# Variants of an antibody Fv against a Mesorhizobium DUF3606 protein

Target, a DUF3606 domain-containing protein from Mesorhizobium: MRPAVGSHGRDIRKMTDEQEKPPAATDDVVRRLVNKTGITEAQARELVAFLGRNNWTSLLREARILNPKP

Starting Fv, numbered sequentially along each chain: VH: QVQLVQSGAEVKKPGASVKVSCKASGYTFLDSIMHWVRQAPGQGLEWMGRIIVRPGTTKYAPRLQDRVTMTRDTSTSTVYMELSSLRSEDTAVYYCAREVYGGNINEYVWGQGTTVTVSS VL: DVVMTQSPLSLPVTLGQPASISCKSSQSLQEDDAPARLNWFQQRPGQSPRRLIYKASNRDSGVPDRFSGSGSGTDFTLKISRVEAEDVGVYYCMQDFHLPWTFGQGTRLEIK

Structure prediction before any mutation:
């Protein structure tokens, strides 16, 4: 796959958030974030929407603010 | 082109409050996190807090949490930082900085800075 | 809070020579398989900070390729392959993995 915008391109396809496999990849990141941090699915979807599914550590940082562990 | 334009310089007396504005243009305001960072004269940089614009939710630096308030006005694409009970050590340049999803990277765009001088 | 320690704090350099700045964090800036959340900023005299490097090694848009970042975990380096006069200023490392964001003390780069 060739070139991408950015470092992890997907050839076929330049991007929108909704292109090749957004539902499956986004759902996976949302589920992973919920499981890792205990926030709600709605919270996780919101974070993914504005931080992006590829920004795992930003997602972790913000999710942990929403649900800090004791 | 993304720009953050901050309000003008302020001179305050100890005990007063200051409210600095940061107006955003050229991007989706609701899909951003706005941070505030200050720099005292001749010193390094100190993070004050951030607001997640869409819900309006905040997190403040523990040293400042009793004195700082961050808000936004979605109708004017503006965020505000208010610091109360000012002291001379609050003299600094105050910056807003945007964290937003731009393609596959976070972008940080910084405002021009607002000088706040607190003198007795 | 995550403590960010830079060295050296003062860095006189001859024009055209390389420069290297170290940054160490008191906690890992990296989790799982994701890149470390370490940034390098340049602040020229009288100006706002400008990001040079994000996620340890990625140059920001418009940053000359003589700037490079490396490192992982807690140890990071900014390198300038050939220092130019316009590179004078203070360089800060900053972590954005943990809140509060924390900055190194700064490294003042000067032409000797």
């Amino acid at each position: 796959m060739r070139p991408a915008v950015g470092s992890h391109g997907r050839d076929i396809r330049k991007m929108t958030d909704e292109q090749e496999k957004p539902p499956a990849a986004t759902d996976d990141v949302v589920r992973r974030l919920v499981n890792k941090t205990g926030i709600t699915e709605a919270q996780a979807r919101e974070l993914v929407a504005f931080l992006g599914r590829n920004n795992w550590t930003s997602l972790l940082r913000e999710a942990r603010i929403l649900n800090p562990k004791p | 082109q993304v720009q953050l334009v901050q309000s003008g310089a302020e001179v305050k007396k100890p005990g007063a409050s200051v409210k600095v504005s940061c107006k955003a243009s050229g991007y989706t305001f609701l899909d951003s996190i706005m941070h505030w960072v200050r720099q005292a004269p001749g010193q390094g940089l100190e993070w004050m807090g951030r607001i997640i614009v869409r819900p309006g939710t905040t997190k403040y630096a523990p040293r400042l949490q009793d004195r700082v308030t961050m808000t936004r006005d979605t109708s004017t694409s503006t965020v505000y930082m208010e610091l109360s009970s000012l002291r001379s050590e609050d003299t600094a340049v105050y910056y807003c900085a945007r964290e937003v999803y731009g393609g596959n990277i976070n972008e940080y765009v910084w405002g021009q800075g607002t000088t706040v001088t607190v003198s007795s | 809070d995550v403590v960010m320690t830079q060295s050296p704090l003062s860095l006189p350099v001859t024009l055209g020579q390389p420069a290297s700045i170290s940054c160490k964090s008191s906690q890992s800036l990296q989790e799982d398989d994701a890149p470390a959340r370490l940034n390098w900023f340049q602040q020229r005299p009288g100006q706002s900070p400008r990001r040079l490097i994000y996620k340890a090694s990625n140059r920001d848009s418009g940053v000359p390729d003589r700037f490079s970042g490396s490192g992982s975990g807690t140890d990071f380096t900014l390198k300038i392959s050939r220092v130019e006069a316009e590179d004078v200023g203070v360089y800060y490392c900053m972590q954005d993995f943990h809140l509060p964001w924390t900055f190194g003390q700064g490294t003042r780069l000067e032409i000797k």

The structures and binding outcomes here are all predictions, with no experimental measurements behind them.

## Heavy R50M + light D96Y

Heavy R50M + light D96Y was predicted to be severely damaging relative to the starting design, the first baseline. Heavy R50 had formed a salt bridge with target E62, and light D96 a backbone hydrogen bond with target R61. The mutant could not be placed reliably on the target. Methionine cannot maintain a salt bridge, which may have mattered, but the bulky tyrosine could also have contributed.

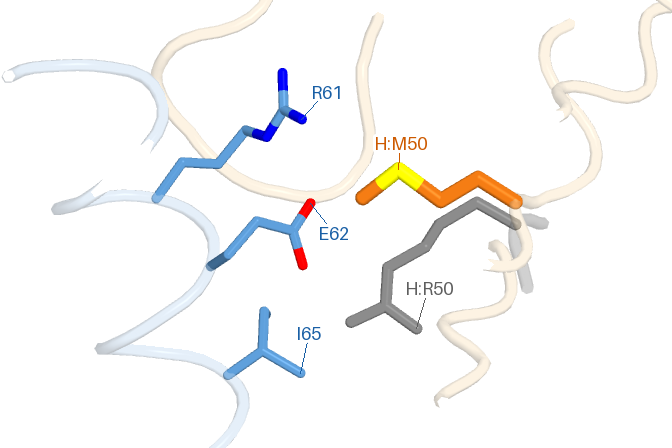
Heavy R50M overlaid on the baseline pose near target R61, E62 and I65, with the old side chain gray, the new one orange and target residues blue. Dashes in these pictures mark polar contacts in a single prediction; the text counts only contacts that most of the models share.

## Heavy P55H + light D32V

The mutant carrying heavy P55H + light D32V was expected to be a much weaker binder. Heavy P55 had no consistent partner, whereas light D32 had made a salt bridge with target K36 and a hydrogen bond to target W56. A valine side chain can supply neither, though without a dependable model of the complex the cause remained uncertain.

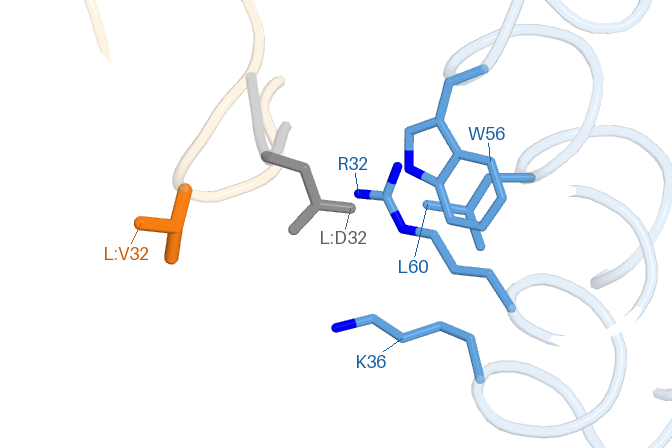
Light D32V beside target R32, K36, W56 and L60.

## Light R37W

Light R37W alone was computed to be favorable and became the baseline. The arginine had hydrogen-bonded to target T57 and S58, but it also held a positive charge near target R61. Tryptophan lay against all three, suggesting that a broad, neutral ring suited this helical patch better.

The binder shifted, bringing heavy R50 against target I65 and near target R61, and heavy Y101 against target S58. Light D32 lost its hydrogen bond to target W56, and light F97 left target T57 and L60.

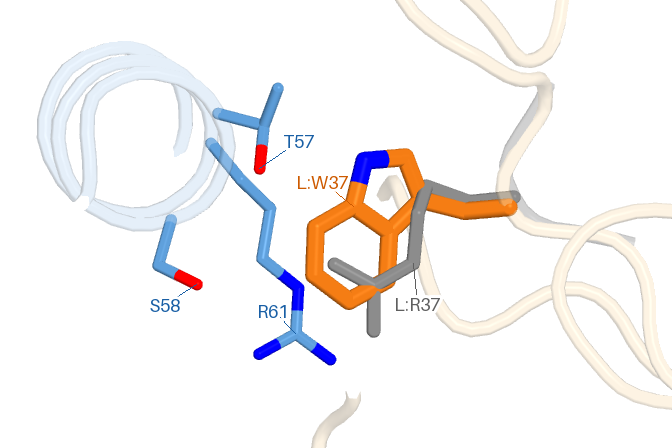
Light R37W with target T57, S58 and R61, the earlier binder overlaid on the mutant's pose.

## Heavy Y101R + light L99R

Heavy Y101R + light L99R was computed to be highly unfavorable. Heavy Y101, in CDR-H3, had rested against target L51, S58 and E62 and hydrogen-bonded to target R61 and E62, while light L99 had covered target I65. No credible pose emerged. The arginines probably matched the nonpolar contacts poorly and added positive charge near target R61.

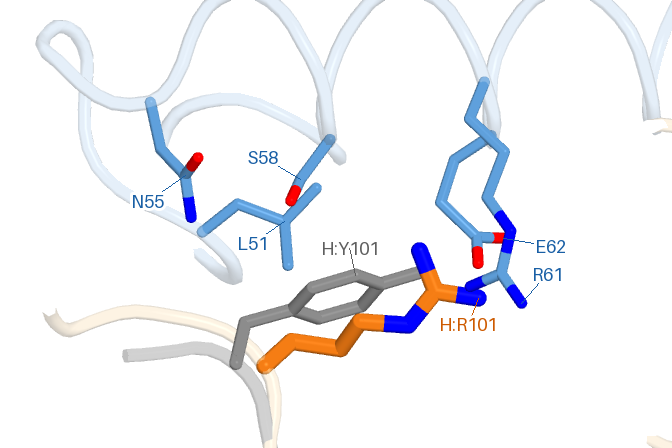
Heavy Y101R on the baseline pose, among target L51, N55, S58, R61 and E62.

## Heavy R50Y + heavy G103L

A far weaker binder was expected from heavy R50Y + heavy G103L. Heavy R50 had paired with target E62 and leaned on target I65, and heavy G103 had made a backbone hydrogen bond to target N55. The mutant's placement was uncertain, leaving both the lost charge pair and crowding in CDR-H3 as plausible causes.

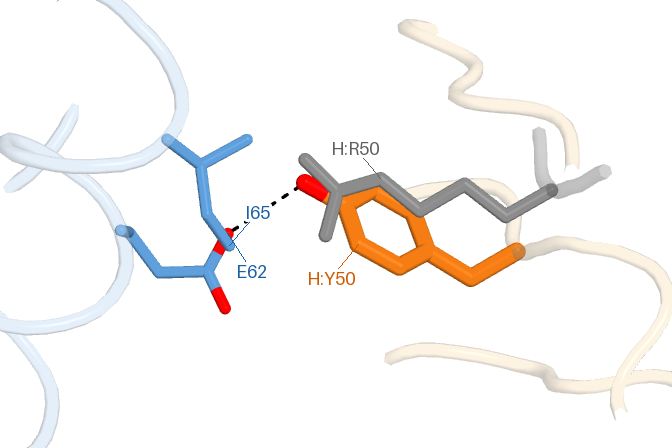
Heavy R50Y next to target E62 and I65.

## Heavy P55F + heavy G102R

Heavy P55F + heavy G102R was predicted to be strongly advantageous, and both changes entered the baseline. Neither original residue had a lasting target contact. Heavy F55, in CDR-H2, now packed against target E46 and F50, while heavy R102 still had no regular partner. Heavy R54 also settled onto target F50, and light D96 onto target R61. Fuller coverage of the target's F50 ring was the likeliest explanation, although neither change was tested alone.

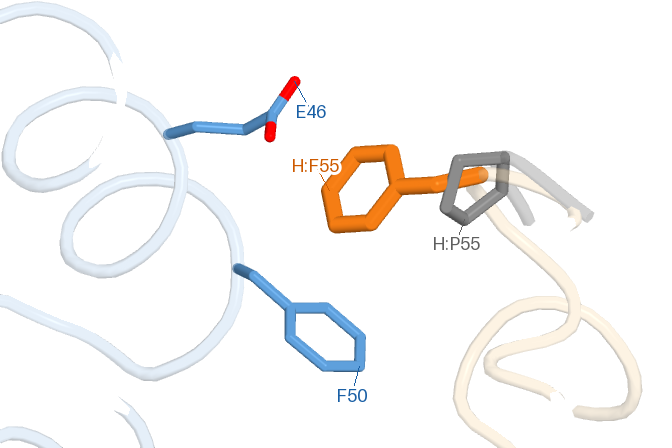
Heavy P55F with target E46 and F50.

## Light E31W + light D32E

Light E31W + light D32E was predicted to be tolerated, with no clear gain, and the baseline stood. Light E31 had formed salt bridges with target K36, R64 and K69, whereas tryptophan lay against target L60, R61 and R64. Light E32 did not retain the aspartate's bridge to target K36, and heavy K59 left target I65. The new packing may have roughly repaid the lost charge pairs.

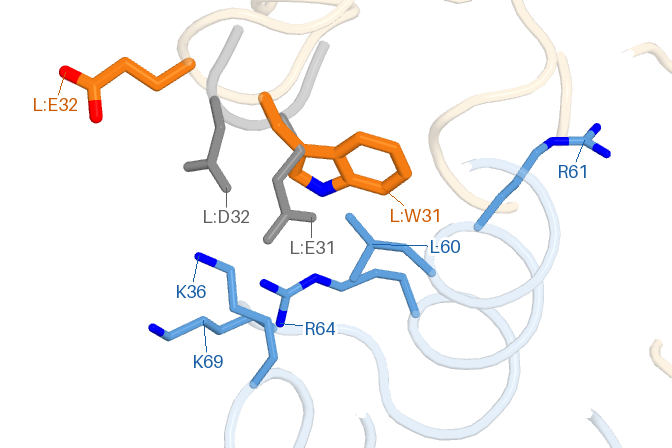
Light E31W + light D32E near target K36, L60, R61, R64 and K69.

## Heavy G103T + light W101E

Combining heavy G103T + light W101E was predicted to be very damaging. In this baseline heavy G103 made a backbone hydrogen bond to target S58, and light W101 contacted target I65. The mutant gave no trustworthy pose. Branched threonine may have strained the loop, and glutamate would be a poor partner for isoleucine.

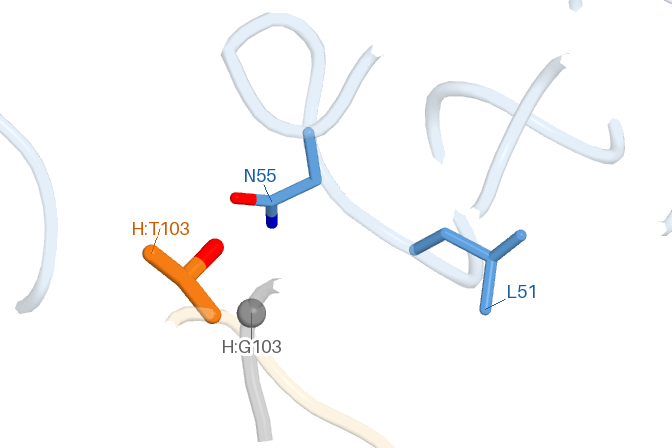
Heavy G103T on the baseline pose, beside target L51 and N55.

## Light A34L + light W101Y

With light A34L + light W101Y, the Fv was expected to be a stronger binder, and this mutant became the baseline. Light L34 reached target W56 and T57, where alanine had made no stable contact. Light Y101 only grazed target R61 and I65, so leucine's added nonpolar surface seemed the likelier benefit, though it was not isolated.

As the pose moved, heavy Y101 gained a backbone hydrogen bond to target N55 but stopped packing against target L51 and S58. Heavy R102 gained a hydrogen bond to the backbone of target A49, and heavy R50 left target I65 and came near target R61.

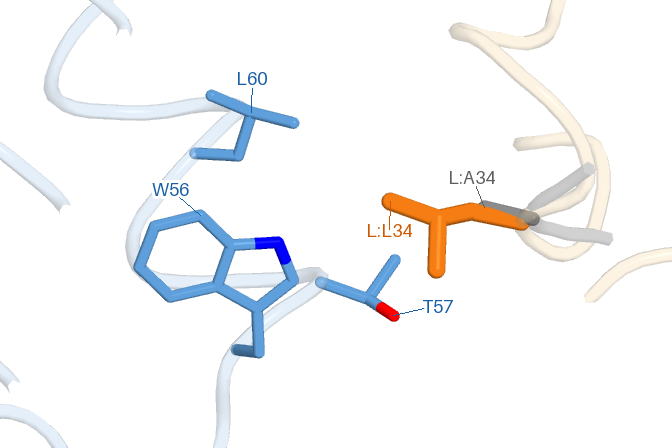
Light A34L with target W56, T57 and L60, the earlier binder overlaid on the mutant's pose.

## Heavy R54Y + heavy R102Y

Heavy R54Y + heavy R102Y was computed to be about neutral and was not kept. In a shifted pose, heavy Y54 preserved the contact with target F50 and added target R10. Heavy Y102 packed along target F50, L51 and G52, replacing arginine's hydrogen bonds to the backbone of target A49 and F50. Packing apparently made up for the polar bonds.

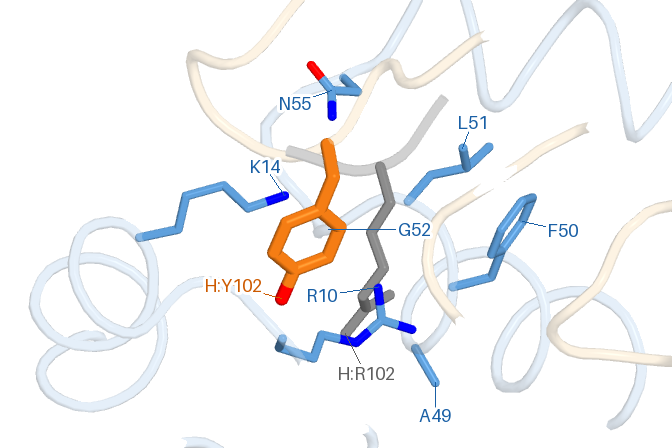
Heavy R102Y with target residues including A49, F50, L51 and G52.

## Heavy R54W + light E31N

The heavy R54W + light E31N mutant was expected to be a weaker binder. Heavy W54 stayed on target F50, but light N31 merely brushed target R64, giving up glutamate's salt bridges to target R64 and K69 and its packing on target L60. The binder moved, separating light D32 from target K36 and light L34 from target W56. This loosening of CDR-L1 probably outweighed the contacts that heavy Y101 gained with target L51, S58 and R61.

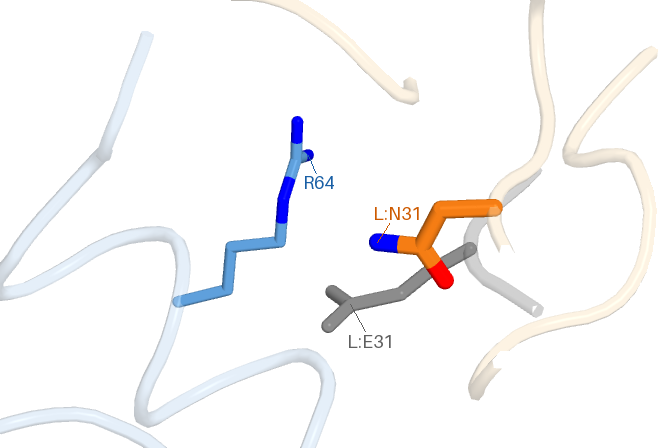
Light E31N near target R64, the earlier binder overlaid on the mutant's pose.

## Heavy R102K + light W37F

Heavy R102K + light W37F was computed to be unfavorable. Heavy K102 rested on target L51 without arginine's hydrogen bonds to the target backbone. Light F37 kept target T57 and R61 but no longer reached target S58. Both changes preserved the side chain's class, so size or hydrogen-bonding geometry seemed to matter at one or both positions.

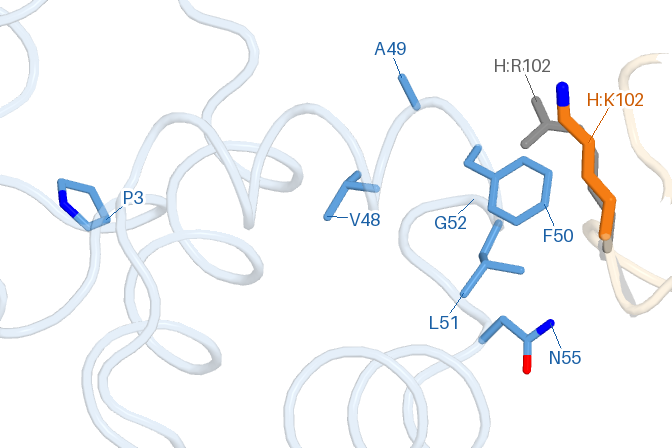
Heavy R102K with target residues including A49, F50, L51 and N55.

## Heavy R50F + heavy R54G

Heavy R50F + heavy R54G was predicted to be highly damaging. Heavy F50 touched target I65 but could not bridge to target E62, and heavy G54 lost hold of target F50. Heavy I33, I52 and F55 also left that ring as the binder shifted. New contacts from heavy D31 to target F50 and heavy F55 to target L47 apparently could not compensate.

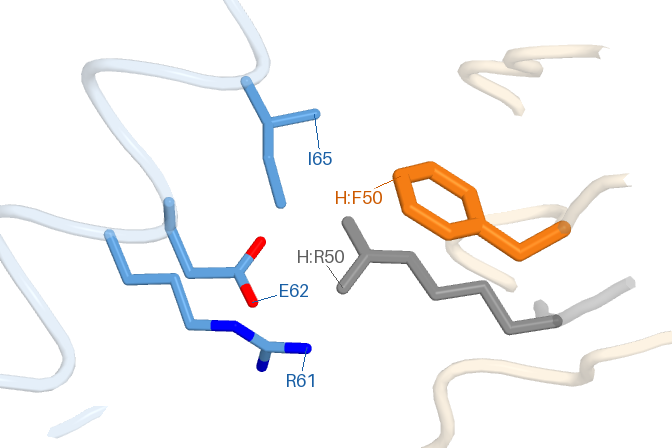
Heavy R50F beside target R61, E62 and I65.

## Heavy R54I + light W37D

A much weaker binder was expected with heavy R54I + light W37D. The original residues had covered target F50 and target T57, S58 and R61, respectively, and the mutant had no reliable pose. Aspartate might have complemented target R61 in charge, but it lacks a broad ring. That loss was a plausible cause, though the isoleucine could not be excluded.

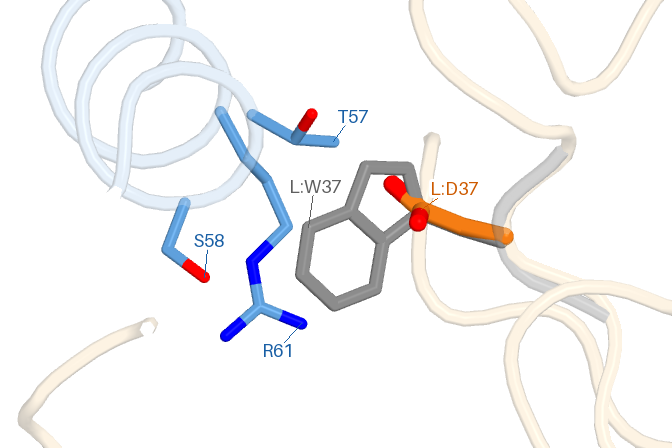
Light W37D on the baseline pose, with target T57, S58 and R61.

## Heavy R50S

On its own, heavy R50S was computed to be strongly unfavorable. Serine lost the salt bridge to target E62 and found no steady replacement. Heavy I33, I52 and F55 came off target F50, with the latter two moving onto target L66. The bridge therefore appeared to hold CDR-H2 in register despite the nearby positive charge of target R61, consistent with every other mutant that replaced heavy R50.

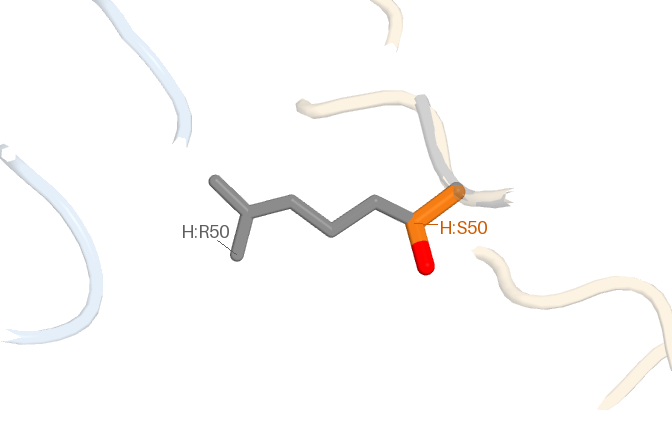
Heavy R50S, the earlier binder overlaid on the mutant's pose, with no target residue near enough to draw.

## Heavy R54M

Heavy R54M was predicted to be tolerated, ranking about level with the baseline, which was retained. Methionine lay against target F50 as arginine had, suggesting that this position supplied packing surface and did not need a charge.

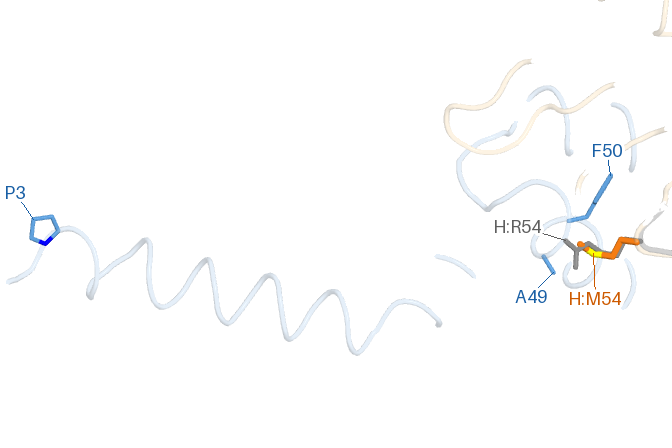
Heavy R54M near target P3, A49 and F50.

## Heavy S32F + light E31L

Heavy S32F + light E31L was predicted to be damaging. Heavy S32 had only skimmed target F50, and phenylalanine made no persistent contact. Light L31 packed against target L60 and R64 but lost the salt bridges to target R64 and K69, perhaps with too little surface to compensate. The pose also shifted, placing heavy E99 near the like-charged target E62 and breaking the hydrogen bond from heavy R102 to target A49. Either change could have been responsible.

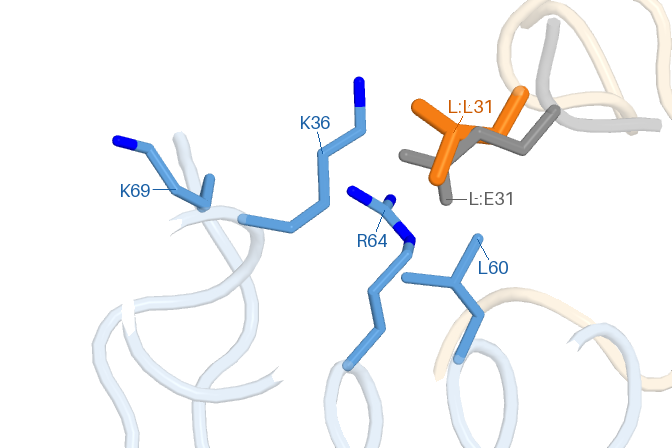
Light E31L among target K36, L60, R64 and K69.

## The overall best design

The best-ranked variant carried heavy P55F + G102R and light A34L + R37W + W101Y, and was expected to be a much stronger binder than the start, with a confidently modelled interface.

Its sequence: VH: QVQLVQSGAEVKKPGASVKVSCKASGYTFLDSIMHWVRQAPGQGLEWMGRIIVRFGTTKYAPRLQDRVTMTRDTSTSTVYMELSSLRSEDTAVYYCAREVYRGNINEYVWGQGTTVTVSS VL: DVVMTQSPLSLPVTLGQPASISCKSSQSLQEDDLPAWLNWFQQRPGQSPRRLIYKASNRDSGVPDRFSGSGSGTDFTLKISRVEAEDVGVYYCMQDFHLPYTFGQGTRLEIK

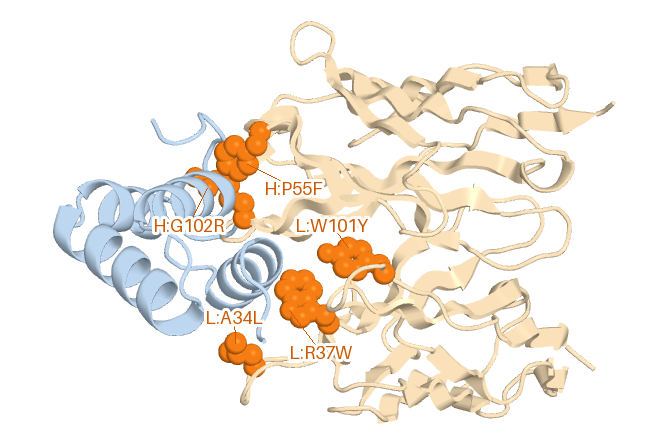
The whole final complex, with the target pale blue, the binder pale orange and side chains that differ from the start as orange spheres.

## What this target wants from a binder

The predictions favored complementary charges alongside broad packing surfaces. The clearest requirement was arginine at heavy 50, facing target E62. Acidic residues met the target's basic ones: heavy E99 and light D96 at target R61, light E31 at target R64 and K69, and light D32 at target K36.

For packing, the favored design surrounded target F50 with heavy I33, I52, R54 and F55, and set heavy K59 and light L99 against target I65. Tryptophan was preferred at light 37, spanning target T57, S58 and R61, with light L34 on target W56 and T57. Heavy Y101 and R102 added backbone hydrogen bonds. Heavy 54 accepted methionine, and tyrosines were tolerated together at heavy 54 and 102.

The predictions argued most directly against replacing heavy R50. Less certainly, because the changes came in pairs, they disfavored smaller residues at light 37, asparagine or leucine at light 31, valine at light 32, a side chain at heavy 103, and new charges at heavy 101, light 99 or light 101.